An aspartate set among glycines at the end of the chain marked this site on the bacterial phosphocarrier protein HPr. The site ran from that C-terminal tail across a neighbouring helical surface, and the binder was a nanobody (VHH) of 115 residues. All structures and effects described here were predicted by computation, and none was checked by experiment.

Target sequence: MRQVRLTLTNAVGLHARPAAVFVQTAARFRSNITVRNLTRGTPPVNAKAILAVLTLGAEHGHEIEIVAEGPDEEEAIATLQALVESRFGEDGG

Starting nanobody: QLQLVESGGGLVQAGGSMRLSCAASRNFPILSAGWHRQAPGKQRELVAKILVFVELYADSVKGRFTISRDNTKNTVYLQMNSLKVEDTAVYYCAARPISGSTHYWGQGTQVTVSS

The predicted pose of the binder on its target:
Amino acid sequence: MRQVRLTLTNAVGLHARPAAVFVQTAARFRSNITVRNLTRGTPPVNAKAILAVLTLGAEHGHEIEIVAEGPDEEEAIATLQALVESRFGEDGG
Amino acid sequence: QLQLVESGGGLVQAGGSMRLSCAASRNFPILSAGWHRQAPGKQRELVAKILVFVELYADSVKGRFTISRDNTKNTVYLQMNSLKVEDTAVYYCAARPISGSTHYWGQGTQVTVSS
């Protein structure tokens, strides 16, 4: 099991295109992946389900927790962490 | 250090097609790879990128340009169709590894679309 806690610093948080990219990325991994909104205190939801992720209400400045468990858990966490920290590609150079 | 080498640029007539290639000097996990362009007197702008598994396009090129990646060759391609004079620019390949915060850039390749 691997986990990470991250602060959302992109303008729309985990909504719209960022949410779609997050879910599509998570769906490519074999591990079970969950995400929750620590700021709102939500229960964890399936990170591979777009409608579930949208229920988190995860906004700019909110802290989220991502948990991965499975054969590719390290790669999944590293990739999703890098995606969030790059502000879902808005930090392109 | 990762090095990126672009190829495929040149002169083309409006309505024509061209394919750009960007080869990486070594294979390692890439967060994003794609293409930017800079026209004379303008700021560099995103054209297309693959962000992990998701293709992203500038509105001005949607439906005309296609980005693709061949991981076995460490190469990213930009297929440009229905080219317009306003697509004239220097096209730069860019990549960001999953680890670290470094963005890598190619030297650029000139694309000139004549009417």

Residues were numbered sequentially along each chain, not by an antibody scheme. In the starting model, the binder's CDR2 lay over the target's helices around Val21, Thr25 and Leu83, CDR1 met Ala82, and CDR3 reached Ser86 and the tail. Each mutant carried one substitution in the binder and was compared with the parent sequence, meaning the best design at that point.

L31D put an aspartate in CDR1, in place of a leucine that had rested against the target's Ala82. The predicted effect was strongly negative. No reliable binding pose emerged, so there were no new contacts to inspect. A likely cause was the cost of stripping water from a carboxylate beside a nonpolar patch of helix.

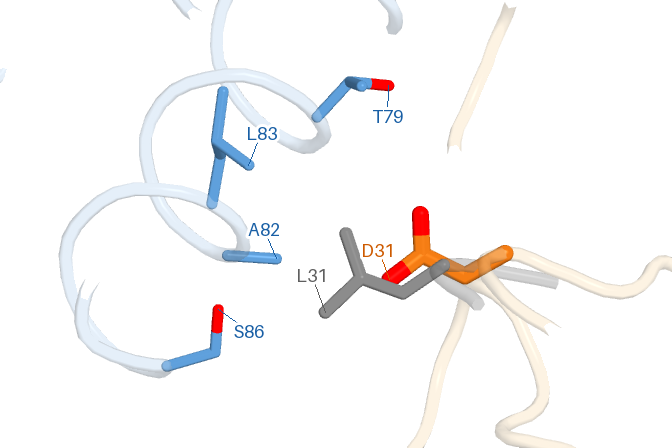
L31D laid onto the parent's pose, with the old side chain gray, the new one orange, and target residues Thr79, Ala82, Leu83 and Ser86 blue. Here and below, any dashes link polar atoms that lie close in one sampled model; the text counts only contacts that most of the models share.

F53Y added a hydroxyl to a CDR2 ring that had lain against Thr25, Arg28 and Phe29 of the target. Predicted binding was essentially unchanged, and the parent sequence was kept. The tyrosine touched only Arg28, which suggested some tolerance in how the ring sat but no use for the hydroxyl.

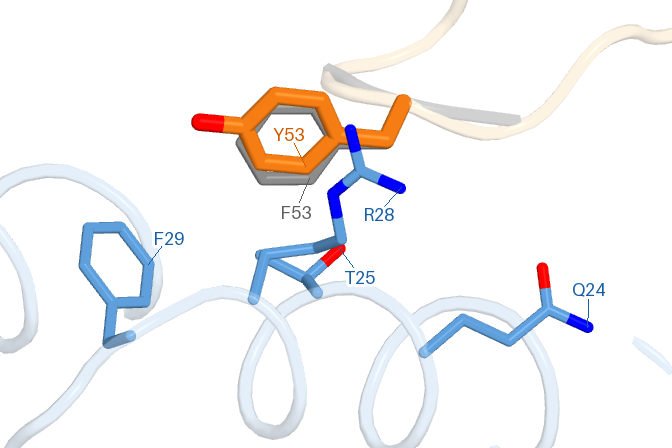
F53Y with target residues Gln24, Thr25, Arg28 and Phe29.

In CDR3, H103Y replaced a histidine that had hydrogen-bonded to the backbone of the target's Asp91 and touched Gly92. This mutant was predicted to bind better and became the parent sequence. Tyr103 hydrogen-bonded to Asp91 and lay against both it and Gly93, although the binder's Val54 lost contact with the target's Gln24. The longer ring probably suited the tail, where glycines leave the backbone open to close approach.

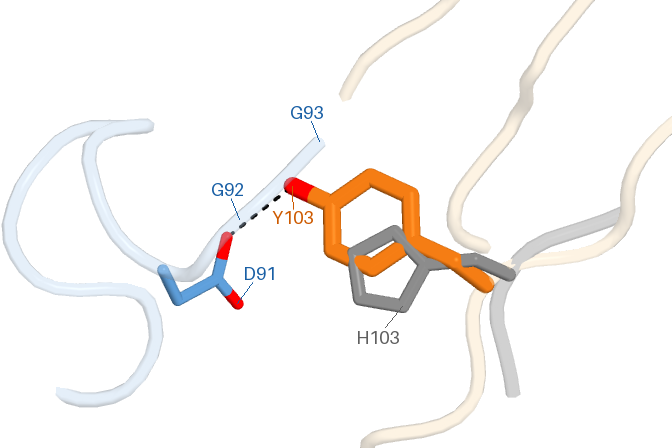
H103Y with target residues Asp91, Gly92 and Gly93.

Y103L exchanged that tyrosine, with its hold on the target's Asp91 and Gly93, for an aliphatic side chain. The result was a predicted loss. Leu103 kept only the Gly93 contact, and among several shifts elsewhere, the binder's Arg96 left the target's Ser86. Leucine's side chain cannot form hydrogen bonds, and nonpolar contact alone seemed insufficient here.

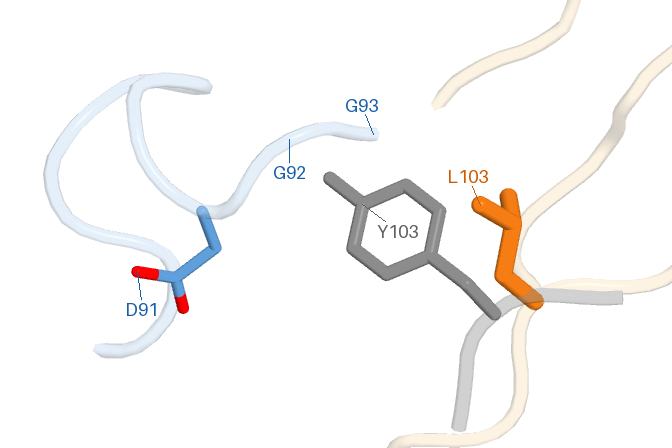
Y103L with target residues Asp91, Gly92 and Gly93.

Y103E placed an acid where the same tyrosine had met the target's Asp91 and Gly93. It was predicted to destabilize the complex. Glu103 found no lasting partner, and the parent's salt bridge from binder Arg96 to target Asp91 disappeared. Repulsion between the carboxylates, together with removal of the ring, was a plausible explanation.

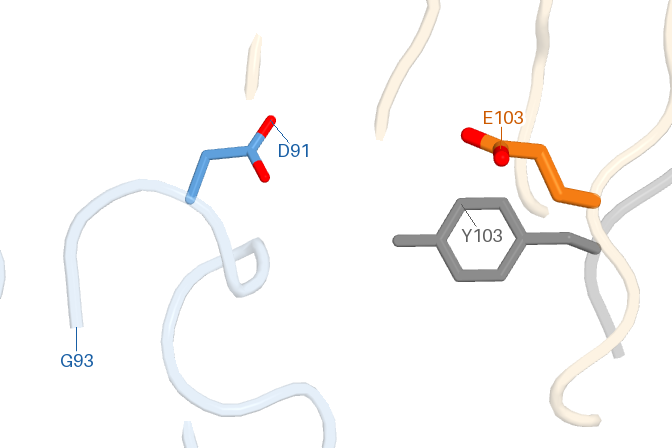
Y103E with target residues Asp91 and Gly93.

R96H altered the CDR3 arginine itself, which had leaned on the target's Ser86 while pairing with Asp91. The mutant was a much poorer predicted binder. His96 only grazed Ser86 and made no salt bridge. The binder's Tyr103 also lost its hydrogen bond to Asp91, and its Ile98 came away from the target's Ala78 and Thr79. Histidine, shorter and mostly neutral, apparently lacked the reach and charge to hold the tail.

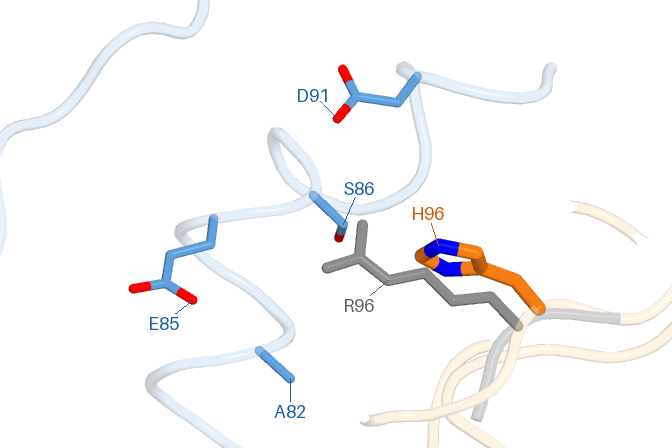
R96H with target residues Ala82, Glu85, Ser86 and Asp91.

I98W enlarged the CDR3 residue that had sat against the target's Ala78 and Thr79. A large predicted loss followed. The nanobody could no longer be placed with confidence, leaving the cause uncertain, but an indole may have been too bulky to fit between the loop and the helix.

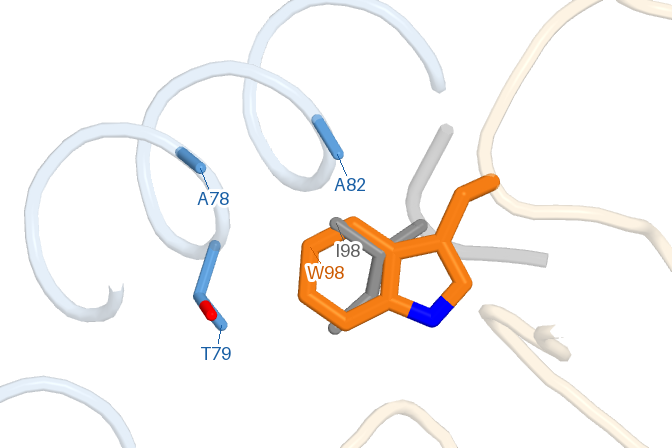
I98W with target residues Ala78, Thr79 and Ala82.

R96Y swapped the arginine, in contact with the target's Ser86 and Asp91, for a neutral aromatic residue. This mutant was predicted to bind far worse. Tyr96 still lay against Ser86, but the salt bridge was gone, as was the hydrogen bond from binder Tyr103 to Asp91. Read alongside R96H, this suggested that pairing with the target's negative charge mattered more than covering Ser86.

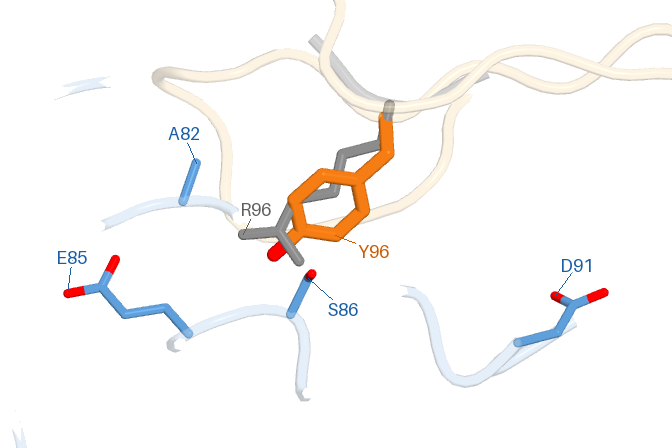
R96Y with target residues Ala82, Glu85, Ser86 and Asp91.

L51V shortened a CDR2 leucine that had nestled among the target's Val21, Leu83, Phe88 and Gly89. The predicted effect was negative. Val51 reached Val21 and Gly89 but fell short of Leu83 and Phe88. In CDR3, Ile98 lost its helix contacts and Tyr103 its hydrogen bond. Filling this hydrophobic hollow probably helped to seat the rest of the nanobody as well.

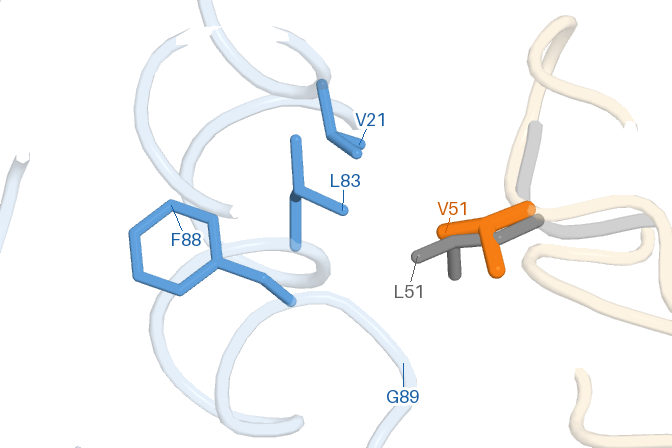
L51V with target residues Val21, Leu83, Phe88 and Gly89.

Y103W set a larger ring where tyrosine had bonded to the target's Asp91 and rested on it and Gly93. The mutant was a poorer predicted binder. Trp103 retained a hydrogen bond to Asp91 and the Gly93 contact, but no longer lay against Asp91, and the binder's Phe53 slipped off the target's Thr25. A hydrogen bond alone seemed not to be enough, and tyrosine's advantage probably lay in bonding and fitting closely at once.

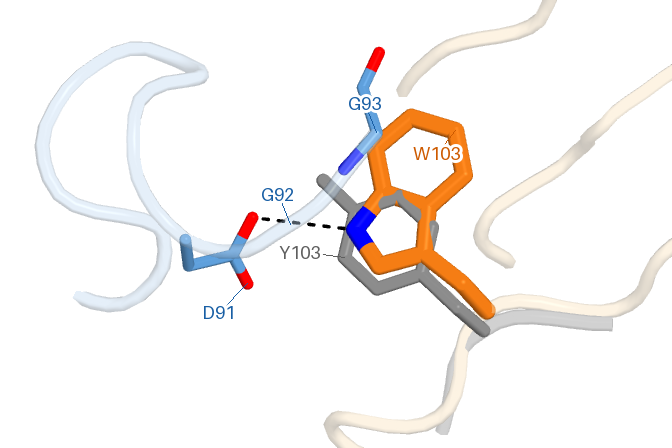
Y103W with target residues Asp91, Gly92 and Gly93.

L31K introduced a positive charge at the CDR1 leucine, which in this parent touched the target's Ala82 and Leu83. It was predicted to destabilize the complex severely. As with aspartate, the model offered no dependable pose. Since charges of both signs fared badly, the patch most likely called for a nonpolar side chain.

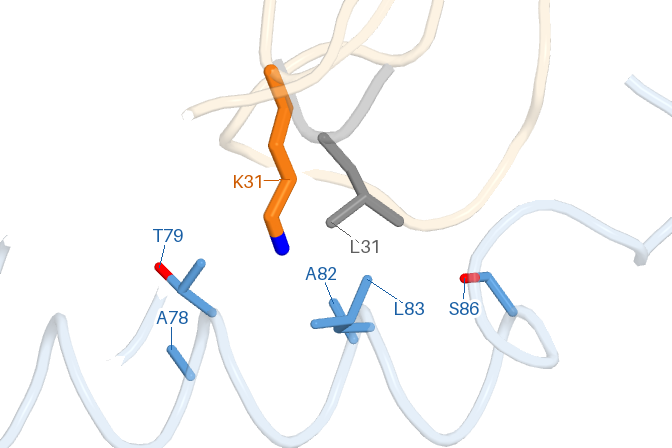
L31K laid onto the parent's pose, with target residues Ala78, Thr79, Ala82, Leu83 and Ser86.

K49N replaced a CDR2 lysine that had hydrogen-bonded to the backbone of the target's Gly89 and Gly93. The mutant was predicted to bind worse. Asn49 made no persistent contact, the binder's Tyr103 let go of Asp91, and its framework residue His36 parted from Gly93. The long, charged lysine may have pinned the tail where these other side chains could meet it.

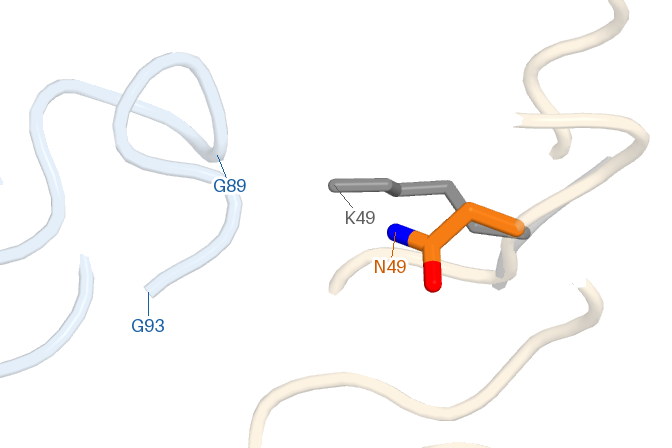
K49N with target residues Gly89 and Gly93.

V52Y put an aromatic ring at a CDR2 position where valine had touched the target's Thr25. This brought a predicted loss. Tyr52 actually spread farther, over Thr25, Arg28, Phe29 and Thr79, so the contacts did not explain the outcome. Crowding between the helices was one possibility.

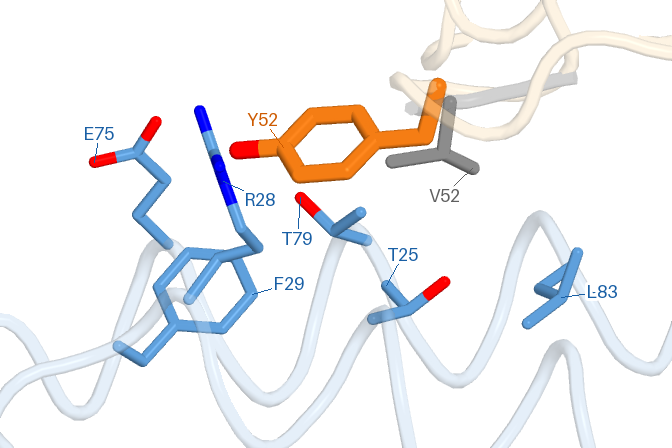
V52Y with target residues Thr25, Arg28, Phe29, Glu75, Thr79 and Leu83.

F28I changed a CDR1 phenylalanine that had no consistent contact with the target. The predicted effect was positive, and the substitution joined H103Y in the parent sequence. Ile28 did not engage the target either. Contacts gave no reason for the gain, though an indirect effect on the shape of CDR1 was conceivable.

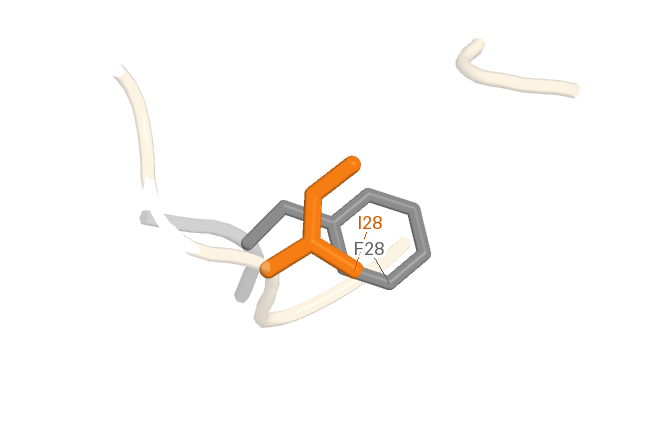
F28I, with no target residue near enough to be drawn.

V52A trimmed the CDR2 valine, which in the new parent touched the target's Thr25 and Thr79. The substitution was predicted to stabilize the complex and was carried forward. Ala52 touched only Thr25. As less contact gave a better result, a small side chain here may have let its neighbours settle more comfortably against the helices.

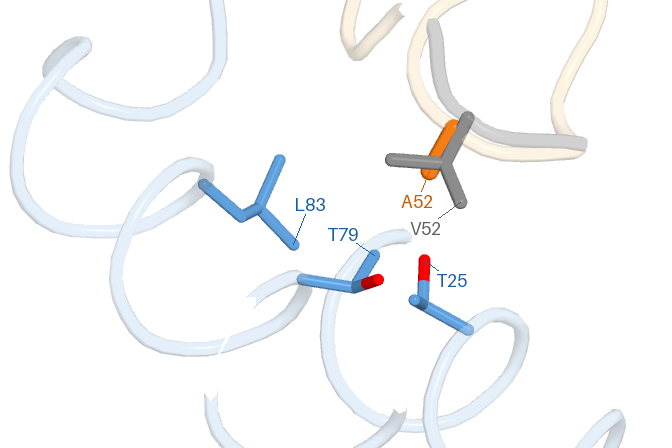
V52A with target residues Thr25, Thr79 and Leu83.

K49Y removed the lysine that had bonded to the target's backbone at Gly89 and Gly93 and also rested against Gly93. The predicted loss was large. Tyr49 scarcely reached Gly89, and again the binder's His36 lost Gly93 and its Tyr103 lost Asp91. Neither a short amide nor a rigid phenol had replaced lysine, probably because its flexible amine was better able to reach the tail's backbone oxygens.

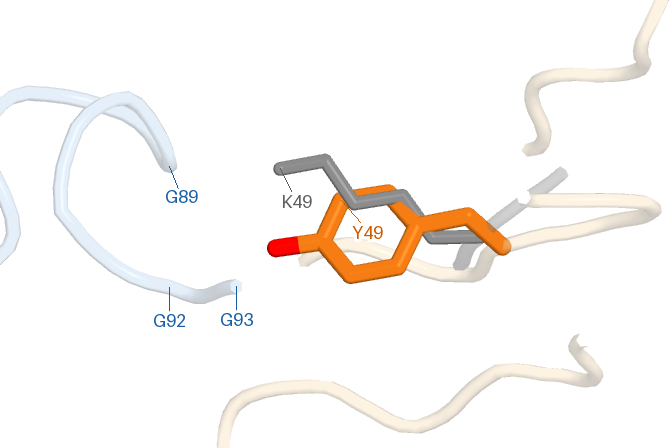
K49Y with target residues Gly89, Gly92 and Gly93.

A52L lengthened the alanine that had sat against the target's Thr25. The mutant was predicted to bind much worse. Leu52 added contacts with Thr79 and Leu83, but its CDR2 neighbours gave up target contacts: Leu51 lost Val21, Phe53 lost Phe29 and Val54 lost Gln24. The extra bulk probably propped the loop away from the surface, in keeping with the loss for tyrosine and the gain for alanine.

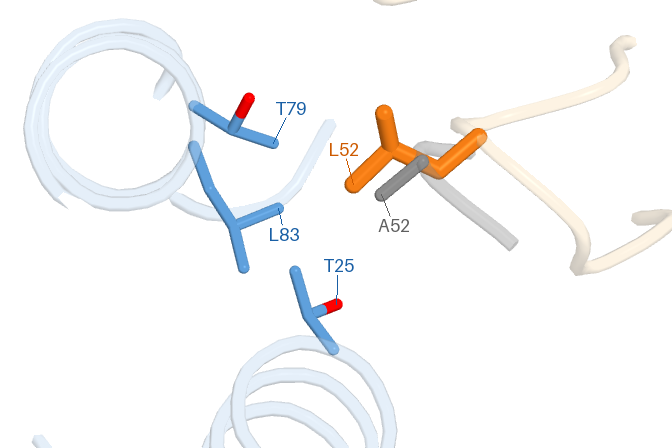
A52L with target residues Thr25, Thr79 and Leu83.

The best design of the series combined F28I, V52A and H103Y. It was a far better predicted binder than the starting nanobody, and its interface was modelled with confidence.

Final nanobody: QLQLVESGGGLVQAGGSMRLSCAASRNIPILSAGWHRQAPGKQRELVAKILAFVELYADSVKGRFTISRDNTKNTVYLQMNSLKVEDTAVYYCAARPISGSTYYWGQGTQVTVSS

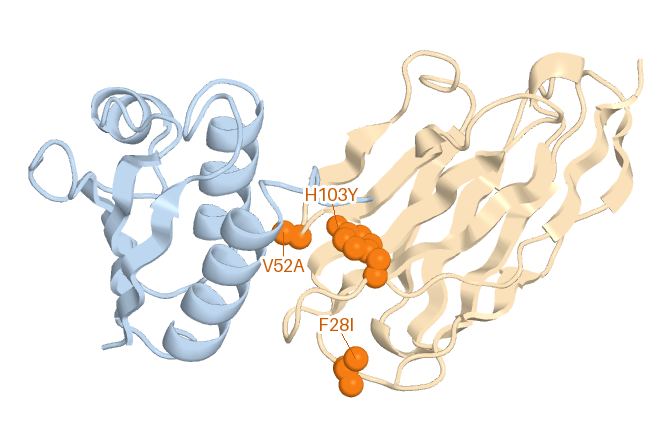
The final complex, with the target pale blue, the binder pale orange, and the side chains changed by F28I, V52A and H103Y as orange spheres.

On the target's helices, the predictions favored nonpolar binder side chains of well-matched size: leucine at 51 reaching Leu83 and Phe88, leucine at 31 over Ala82 and Leu83, and isoleucine at 98 against Ala78 and Thr79. Position 52 did best with a small alanine beside the target's Thr25, while 53 accepted either phenylalanine or tyrosine. Away from the contact surface, isoleucine was preferred to phenylalanine at binder position 28.

At the target's tail, they favored specific polar partners from the binder: lysine at 49 for the glycine backbone, arginine at 96 for a salt bridge with Asp91, and tyrosine at 103 to bond with that aspartate and lie against it. The changes to avoid were a charge at 31, added bulk at 52 or 98, a shorter side chain at 51, loss of the long positive side chains at 49 and 96, and an acidic, aliphatic or oversized residue at 103.